# A nanobody against the helical face of bis(5'-nucleosyl)-tetraphosphatase

A lysine stands beside exposed isoleucines on a helical face of the target, the asymmetrical bis(5'-nucleosyl)-tetraphosphatase from Acholeplasmataceae. Its side chain offers a binder two kinds of chemistry: a hydrocarbon stem to lie against and a charged tip to pair with.

Target sequence: MVKEVSAGAIVYKKVNDQYLYLLVQQKNGDHFSFPKGHVEKNESIIDAAHREVYEETGIMFEERSSKVEVNTYLMQNGIYKDVYYFLGEASNSVVRKQDSEIKVAGWYTKDQVFKYLTYDNDKIIFIKLAGSLEK

Starting nanobody (VHH) sequence: EVQLVESGGRLVRTGGSLRLSCAASGSTSRIELAGWFRQAPGKEREVVALIVVINDVTWHADFVKGRFTISRDNAKNTVYLQMNSLKPEDTAVYYCAADVHGVPGLYWGQGTQVTVSS

Co-folded model of the target and the binder:
């Protein structure tokens, strides 16, 4: 089966004992998601995650867990897509969104993440990767 | 292959309590996460509560915080939703869902109706 591969990250920061998480809203889809994009030829999955988060939001992150989660789904065109997600702590805070592709990019509380994420599978990935951070 | 069967939905008065059950069968050892979702008439389905199987980390939606509690019984392969202080706005079909290792998408039950009267 032909398969598309994307990579991204759940990026957090801690401000005054509160965790905030990085979300984006795509211009053309109007859905909220974690920053992600296609893995390029000869690019590792983790390198793609760092690149895509930076390109879309200007945010750099450090991995704080060896855990990776994969969301696999069937696209409308009949091709399976894997999206790999990593968990990382932001190295910088100021968002500089990629205006050509991103309508909104910003920092959100855990409750806002669950409220704004469009897809149920993204909510599931969130709790599996980041759920222990605020326990 | 996993099958999920919800039970326990019924008519209750405002302020009442109800426990929903979700019995899992089949390849249940591969379940990594379970949860409860709900869909009220004319509204999109929304997540109510989630539980991660390996470490029992839970999350509850803000609109049910302090009122609903997700739990599970590993020996019975059953996930529960304890619902207290019920309100009319909790009226919905409640669905159990599971994320299974190596399987794209979620497994869903057929749903159980909860109706909260004034």
């Amino acid at each position: 089966m032909v398969k598309e591969v994307s990579a991204g990250a759940i990026v957090y920061k801690k401000v005054n004992d509160q965790y905030l998480y990085l979300l984006v809203q795509q211009k053309n889809g109007d859905h909220f998601s974690f920053p992600k994009g296609h893995v390029e030829k000869n690019e590792s999955i983790i390198d793609a995650a760092h690149r895509e988060v930076y390109e879309e939001t200007g945010i750099m992150f450090e991995e704080r867990s060896s855990k990776v989660e994969v969301n696999t789904y069937l696209m409308q065109n009949g091709i399976y897509k894997d999206v790999y997600y990593f968990l990382g702590e932001a190295s910088n805070s100021v968002v500089r969104k990629q205006d050509s592709e991103i309508k909104v990019a910003g920092w959100y509380t855990k409750d806002q993440v669950f409220k704004y994420l469009t897809y149920d599978n993204d909510k599931i990935i969130f709790i599996k990767l980041a759920g222990s951070l605020e326990k | 292959e996993v099958q999920l069967v919800e039970s326990g939905g019924r008519l209750v008065r405002t302020g009442g309590s109800l426990r929903l059950s979700c019995a899992a069968s089949g390849s249940t050892s591969r379940i990594e996460l379970a949860g409860w979702f709900r869909q009220a008439p004319g509204k999109e389905r929304e997540v109510v509560a989630l539980i991660v199987v390996i470490n029992d980390v839970t999350w509850h939606a803000d609109f049910v915080k302090g009122r609903f509690t997700i739990s599970r019984d590993n020996a019975k392969n059953t996930v529960y939703l304890q619902m207290n202080s019920l309100k009319p706005e909790d009226t919905a079909v409640y669905y159990c869902a599971a994320d299974v290792h190596g399987v794209p998408g979620l497994y869903w039950g057929q749903g159980t109706q909860v109706t909260v009267s004034s």

All structures and binding outcomes described here come from computation, not measurement. Numbering runs sequentially along each chain and follows no antibody scheme.

That lysine is target Lys128, and its neighbours are Ile124 and Ile127. The binder meets them with its variable loops, CDR1, CDR2 and CDR3, while its framework reaches target Asp120. Each mutant is built on and compared with the reference, the best design so far, which at first is the starting nanobody.

## CDR1 and CDR3 around target Ile124 and Lys128

The substitution p.Leu33Asn replaces a CDR1 leucine that rests on target Ile124 and Lys128. If it is applied, predicted binding drops sharply. The mutant cannot be placed reliably on the target. Asparagine is close to leucine in size but polar, so in this sequence context the binder may depend on nonpolar contact here.

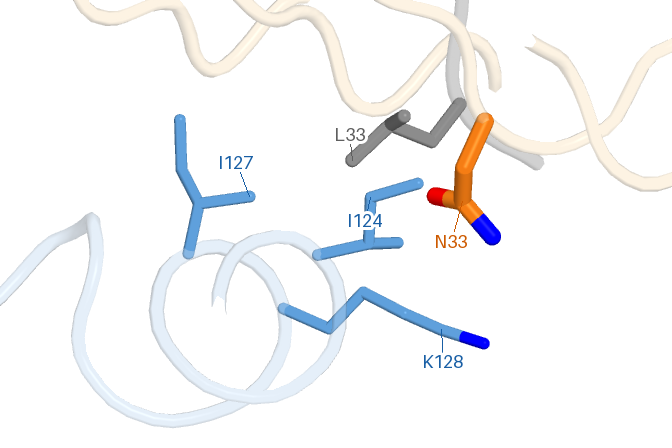
Binder p.Leu33Asn, with the old side chain gray, the new one orange, and target Ile124, Ile127 and Lys128 blue. The close-ups each come from a single predicted structure, whose polar contacts are dashed; the text goes by what most predictions agree on, which may be fewer bonds.

In p.Leu33Asn/p.Ala34Met/p.Val53Thr, the same change is joined by substitutions at binder Ala34 in CDR1 and Val53 in CDR2, neither in steady contact with the target. Predicted engagement fades severely. No dependable binding arrangement emerges, so the additions apparently fail to compensate for the change at position 33. Their individual effects remain unknown.

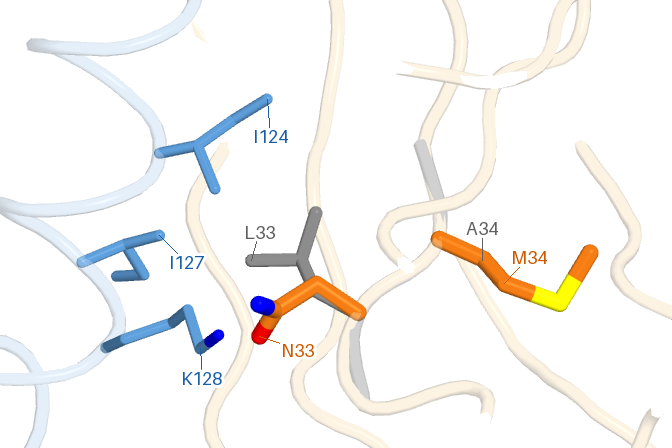
Binder p.Leu33Asn/p.Ala34Met, laid onto the reference pose beside target Ile124, Ile127 and Lys128.

In CDR3, p.Leu106Ala shortens another leucine lying against target Ile124. The computed verdict is strongly destabilizing for binding. The model finds no convincing pose, plausibly because alanine's methyl group cannot reach the surface that leucine covers.

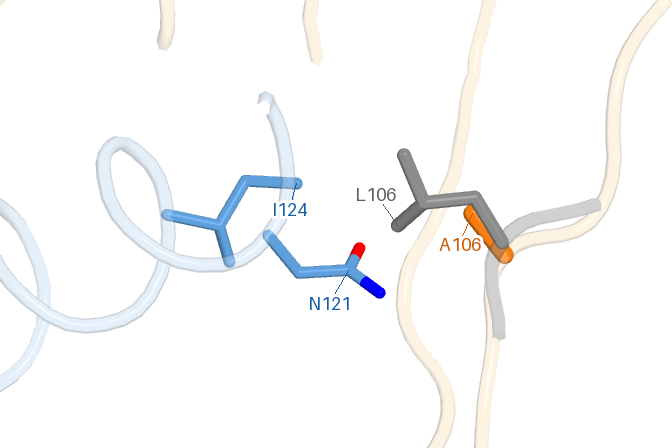
Binder p.Leu106Ala, laid onto the reference pose beside target Asn121 and Ile124.

The mutant p.Thr28Val/p.Ala34Met/p.His101Arg alters two CDR1 residues and one in CDR3, none of which holds a steady target contact. In the prediction, it looks like a far better binder than the reference, and all three substitutions are carried forward. The new side chains make no lasting contact either, so contacts do not explain the gain. An effect on loop shape is possible, but no single substitution can take the credit.

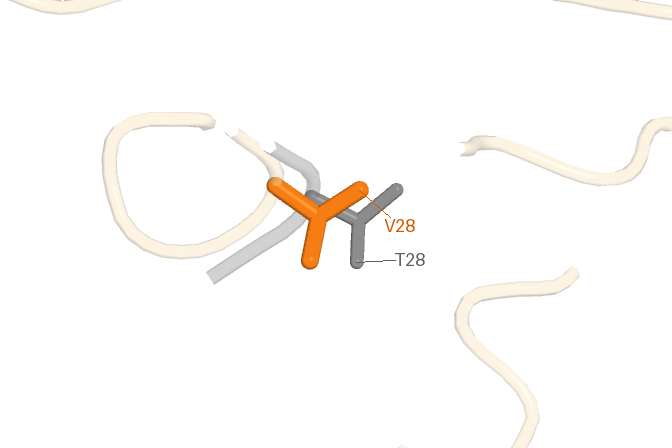
Binder p.Thr28Val, with no target residue near enough to be drawn.

With p.Glu32Asp, a CDR1 acid loses one methylene group. The glutamate leans on target Lys128 and forms a salt bridge with it, while sitting near the like charge of target Glu69. If the change is made, predicted binding stays about level, and the reference keeps Glu32. Aspartate preserves both the packing and the salt bridge, which probably explains the tolerance. It also escapes Glu69, without evident benefit.

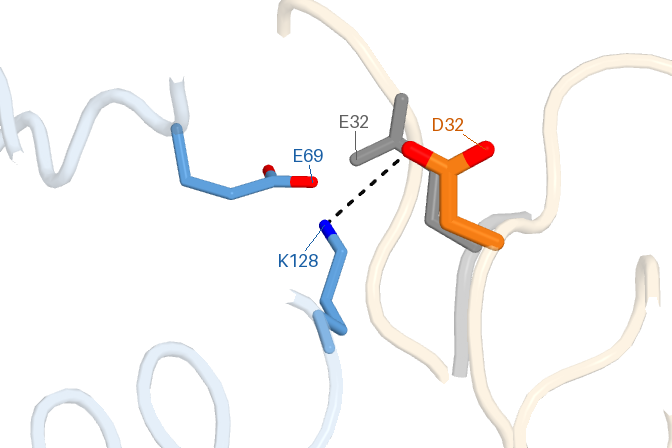
Binder p.Glu32Asp with target Glu69 and Lys128.

The substitution p.Leu106Trp puts a large aromatic group in place of the CDR3 leucine on target Ile124. Engagement is expected to fall steeply. No trustworthy pose remains to inspect. Since alanine and tryptophan both fare badly, this position seems to need a side chain of about leucine's size and shape.

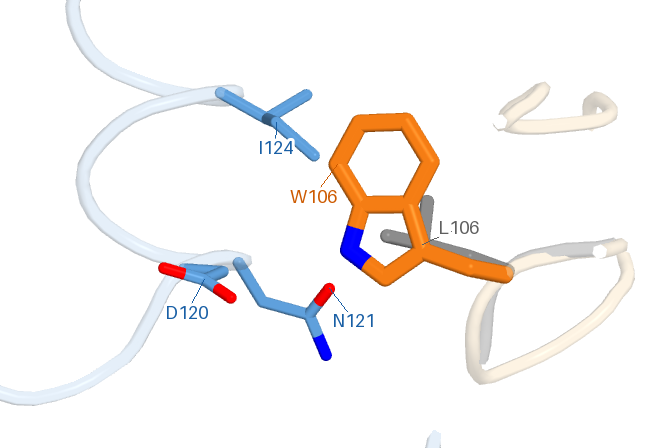
Binder p.Leu106Trp, laid onto the reference pose near target Asp120, Asn121 and Ile124.

## CDR2 and its neighbouring loops

The mutant p.Asn55Ile/p.Trp59Ile/p.Asp99Tyr spans two loops. In CDR2, Asn55 grazes target Ser132 and Trp59 lies against target Phe114; in CDR3, Asp99 contacts target Ile124 and forms a salt bridge with Lys128. The modelled verdict is a large loss of binding. The complex has no reliable geometry. Giving up aromatic packing and a charge pair could each be costly, but the three effects cannot be separated.

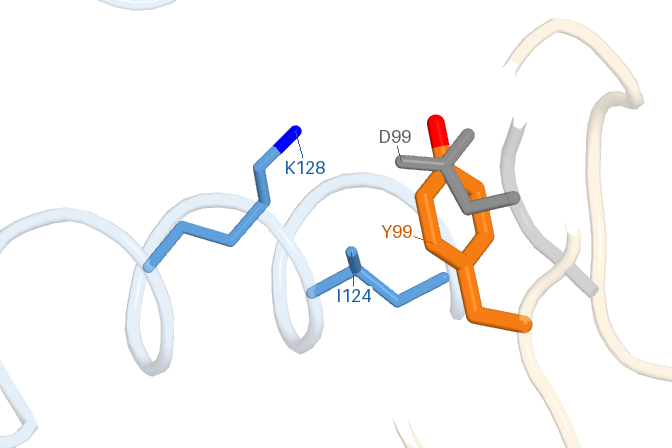
Binder p.Asp99Tyr with target Ile124 and Lys128.

Also in CDR2, p.Ile54Glu exchanges a hydrophobic residue with no steady target contact for an acid. This mutant looks like a better binder in the prediction and becomes the reference. Glu54 just brushes target Lys67. Attraction between opposite charges may help, as may removing a nonpolar side chain from the rim of the interface, though no salt bridge is seen.

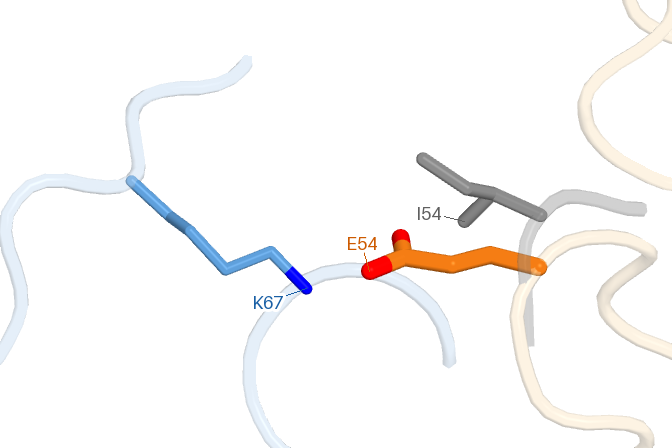
Binder p.Ile54Glu with target Lys67.

Back in CDR1, p.Leu33Met swaps the branched leucine on target Ile124 and Lys128 for a flexible, unbranched chain. If it is applied, computed binding goes down a long way. The binder's placement becomes uncertain. Methionine is also nonpolar, which suggests that hydrophobicity alone does not satisfy this position.

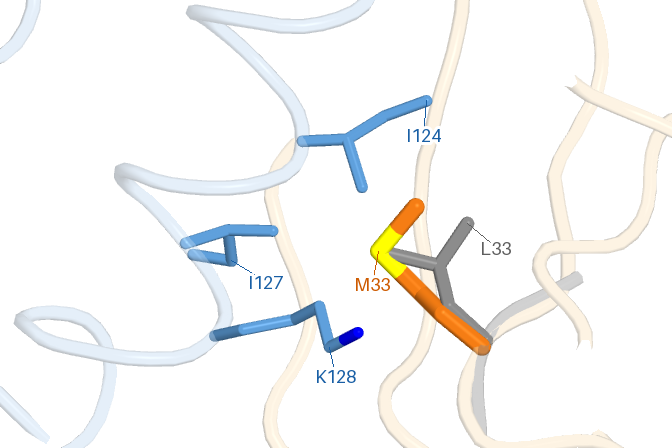
Binder p.Leu33Met with target Ile124, Ile127 and Lys128.

The mutant p.Leu33Phe/p.Leu50Ile/p.Thr58Val changes that same leucine along with two CDR2 residues: Leu50, which sits against target Ile127, and Thr58, which only skims it. Predicted engagement weakens greatly, and no credible pose is found. A rigid ring at position 33 or branching nearer the backbone at position 50 could spoil the fit, although neither is tested alone.

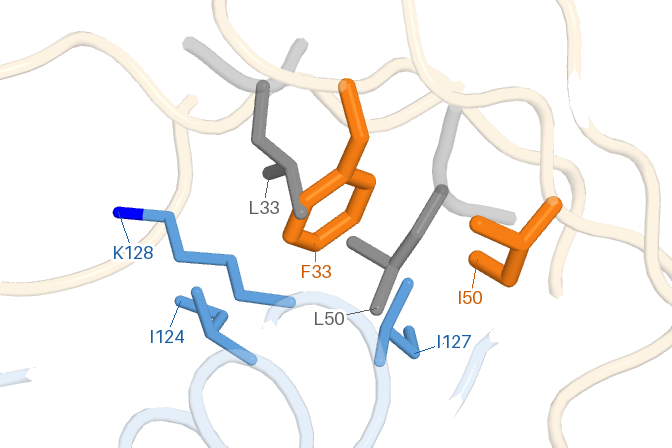
Binder p.Leu33Phe/p.Leu50Ile with target Ile124, Ile127 and Lys128.

The single substitution p.Thr58Ile removes the hydroxyl and adds bulk where the binder skims target Ile127. The computed verdict is neutral, and Thr58 stays. Isoleucine makes the same marginal contact, so its extra hydrocarbon probably finds little to cover.

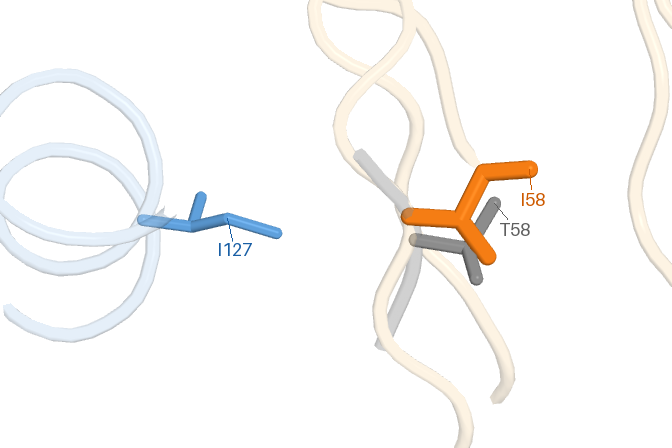
Binder p.Thr58Ile with target Ile127.

## The hydrophobic patch at target Ile124 and Ile127, and its margins

The substitution p.Leu33Asn now enters a reference carrying Val28, Met34, Glu54 and Arg101, in which Leu33 still rests on target Ile124 and Lys128. The mutant is predicted to be the better binder and becomes the reference. Asn33 keeps those contacts and adds a hydrogen bond to Lys128.

The pose also shifts. In the binder's framework, Arg45 gains a salt bridge with target Asp120, and Val47 settles against target Phe114 and Ile127. Binder Glu32 gives up its packing and salt bridge with Lys128 and leaves the vicinity of target Glu69. The same substitution is very damaging in the starting design, so the intervening changes presumably make this arrangement accessible. A substitution's effect depends on the sequence around it.

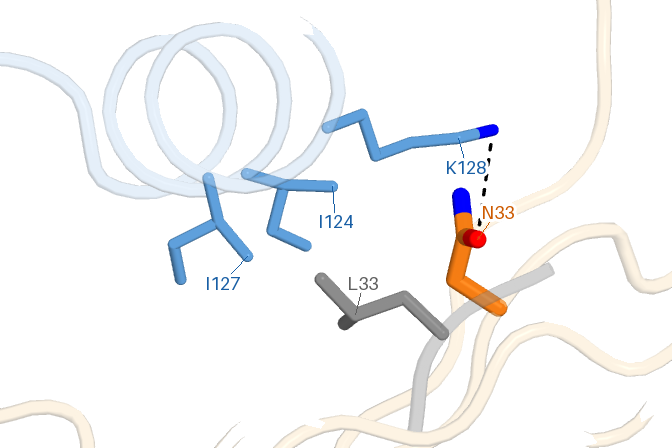
Binder p.Leu33Asn with target Ile124, Ile127 and Lys128.

In CDR2, p.Leu50Trp enlarges a leucine that now touches both target Ile124 and Ile127. If it is applied, binding is expected to stay flat, and the reference keeps Leu50. Tryptophan holds the same partners, while binder Phe37 gains contact with target Ile124 and binder Trp59 with target Gly131. However, binder Asn33 loses its contact with Ile124 and its hydrogen bond to Lys128, so gains and losses may cancel.

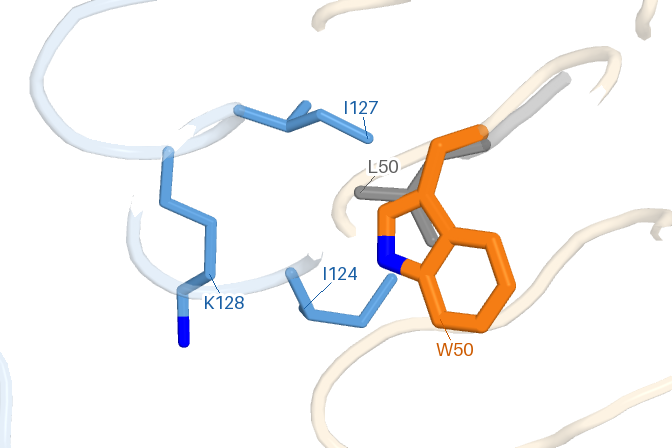
Binder p.Leu50Trp with target Ile124, Ile127 and Lys128.

The mutant p.Asn33Phe/p.Leu50Tyr/p.Asp99Asn changes one residue in each loop. Binder Asn33 contacts target Ile124 and hydrogen-bonds to Lys128, binder Leu50 covers Ile124 and Ile127, and binder Asp99 now only grazes Ile124. Modelled engagement falls far below that of the reference.

The binder takes a different pose, with Phe33 on target Ile127 and Asn99 on target Lys128. Its Tyr50 lies against target Phe114, Ile127 and Gly131, and hydrogen-bonds to Lys110 and the Gly131 backbone. These contacts look attractive one by one, but they apparently do not make up for the arrangement they replace.

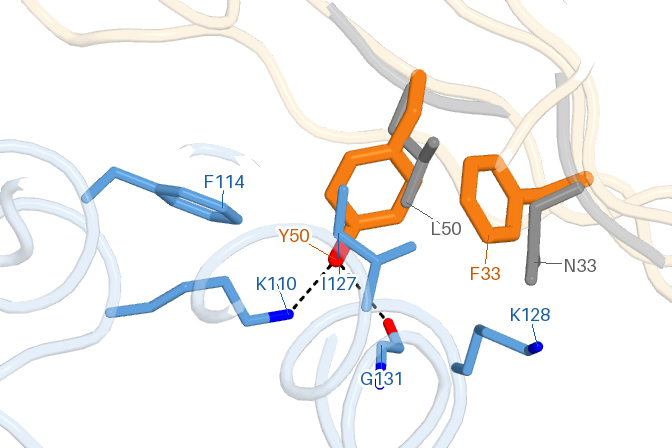
Binder p.Asn33Phe/p.Leu50Tyr, with the old binder laid onto the new pose near target Lys110, Phe114, Ile127, Lys128 and Gly131.

In p.Asn33Leu/p.Val53Thr/p.Arg101Ser, leucine replaces the asparagine on target Ile124 and Lys128, and two loop residues without steady contacts also change. The predicted verdict is destabilizing for binding. Leu33 touches the same residues but cannot supply the hydrogen bond, while Thr53 and Ser101 find no steady partner.

The pose shifts, returning binder Glu32 to target Lys128 and the vicinity of Glu69. Binder Val47 leaves target Phe114 and Ile127, and binder Asp62 loses a salt bridge with target Lys110. This partial reversal of the earlier shift points to position 33, although the other substitutions may contribute.

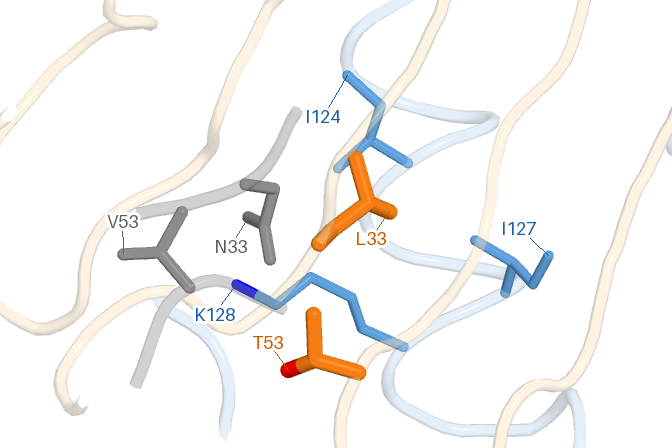
Binder p.Asn33Leu/p.Val53Thr with target Ile124, Ile127 and Lys128.

The substitution p.Gly102Ser adds a small side chain where CDR3 lightly meets Thr72 and Tyr80 on the target's strands. In the prediction, this looks like neither a better nor a worse binder, so Gly102 remains. Serine brushes the same residues and target Lys3, probably too lightly to matter.

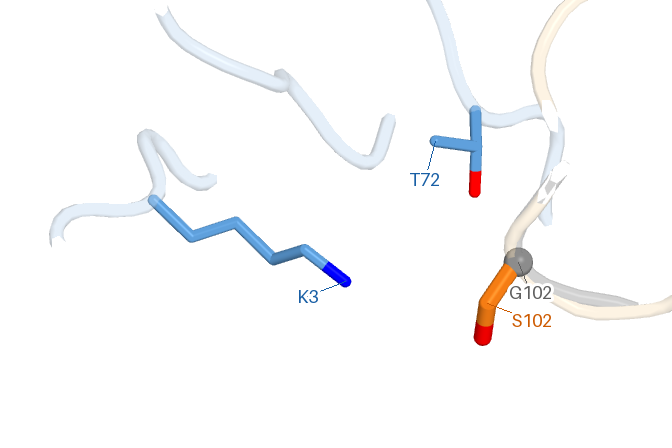
Binder p.Gly102Ser with target Lys3 and Thr72.

With p.Leu50Met, an unbranched chain replaces the CDR2 leucine over target Ile124 and Ile127. If it is applied, predicted binding drops heavily. There is no reliable pose from which to read contacts. Because the larger tryptophan is tolerated, bulk is an unlikely cause; methionine's flexibility or shape may suit the patch less well.

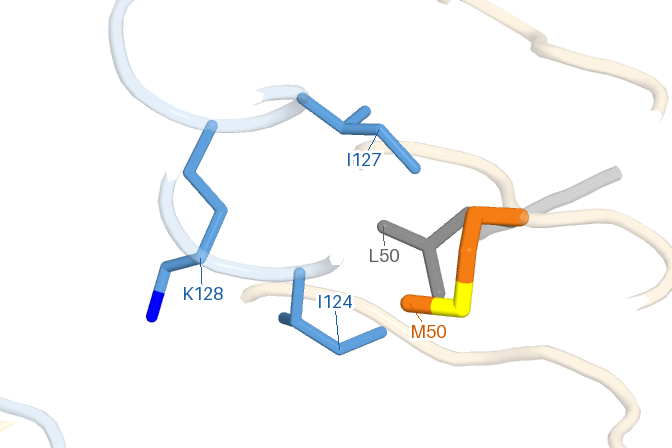
Binder p.Leu50Met with target Ile124, Ile127 and Lys128.

## The interface as a whole

The best design in the series carries p.Thr28Val/p.Leu33Asn/p.Ala34Met/p.Ile54Glu/p.His101Arg. It is predicted to bind far better than the start, and its interface is modelled with confidence.

Its sequence: EVQLVESGGRLVRTGGSLRLSCAASGSVSRIENMGWFRQAPGKEREVVALIVVENDVTWHADFVKGRFTISRDNAKNTVYLQMNSLKPEDTAVYYCAADVRGVPGLYWGQGTQVTVSS

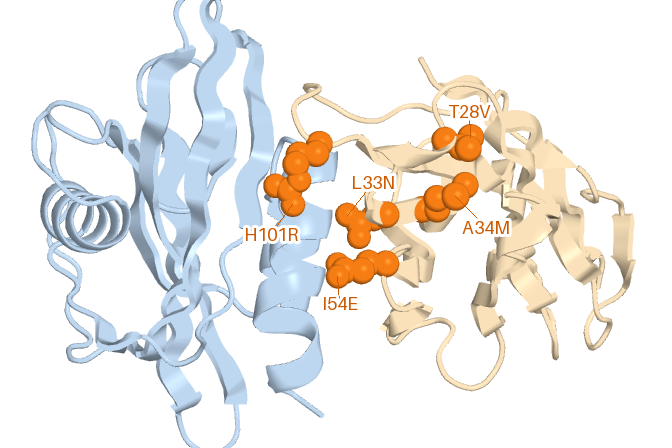
The whole complex, with the target pale blue, the binder pale orange, and side chains that differ from the start as orange spheres.

The predictions favor well-fitted nonpolar cover for the target's helical face. Binder Leu50 lies over target Ile124 and Ile127, binder Val47 and Trp59 over target Phe114 and Ile127, and binder Leu106 over target Asp120, Asn121 and Ile124. On the strands, binder Pro104 sits against target Thr72, Tyr73, Leu74 and Tyr80.

Around that core, they favor polar partners. Binder Asn33 hydrogen-bonds to target Lys128, and binder Arg45 and Asp62 pair with target Asp120 and Lys110 respectively, although Asp62 remains near the like charge of target Asp111. Binder Phe37 and Trp108 also rest against Asp120. The framework positions and Pro104 are never varied, so their roles are read from the modelled structure alone.

For a new binder, the predictions favor leucine at 106, leucine or tryptophan at 50, and glutamate at 54. They favor asparagine at 33 when Val28, Met34, Glu54 and Arg101 accompany it, but leucine in the starting background. Positions 32, 58 and 102 tolerate the changes tried. The predictions argue against alanine or tryptophan at 106, methionine at 33 or 50, and the tested combinations that put phenylalanine at 33 or replace Trp59 and Asp99 together.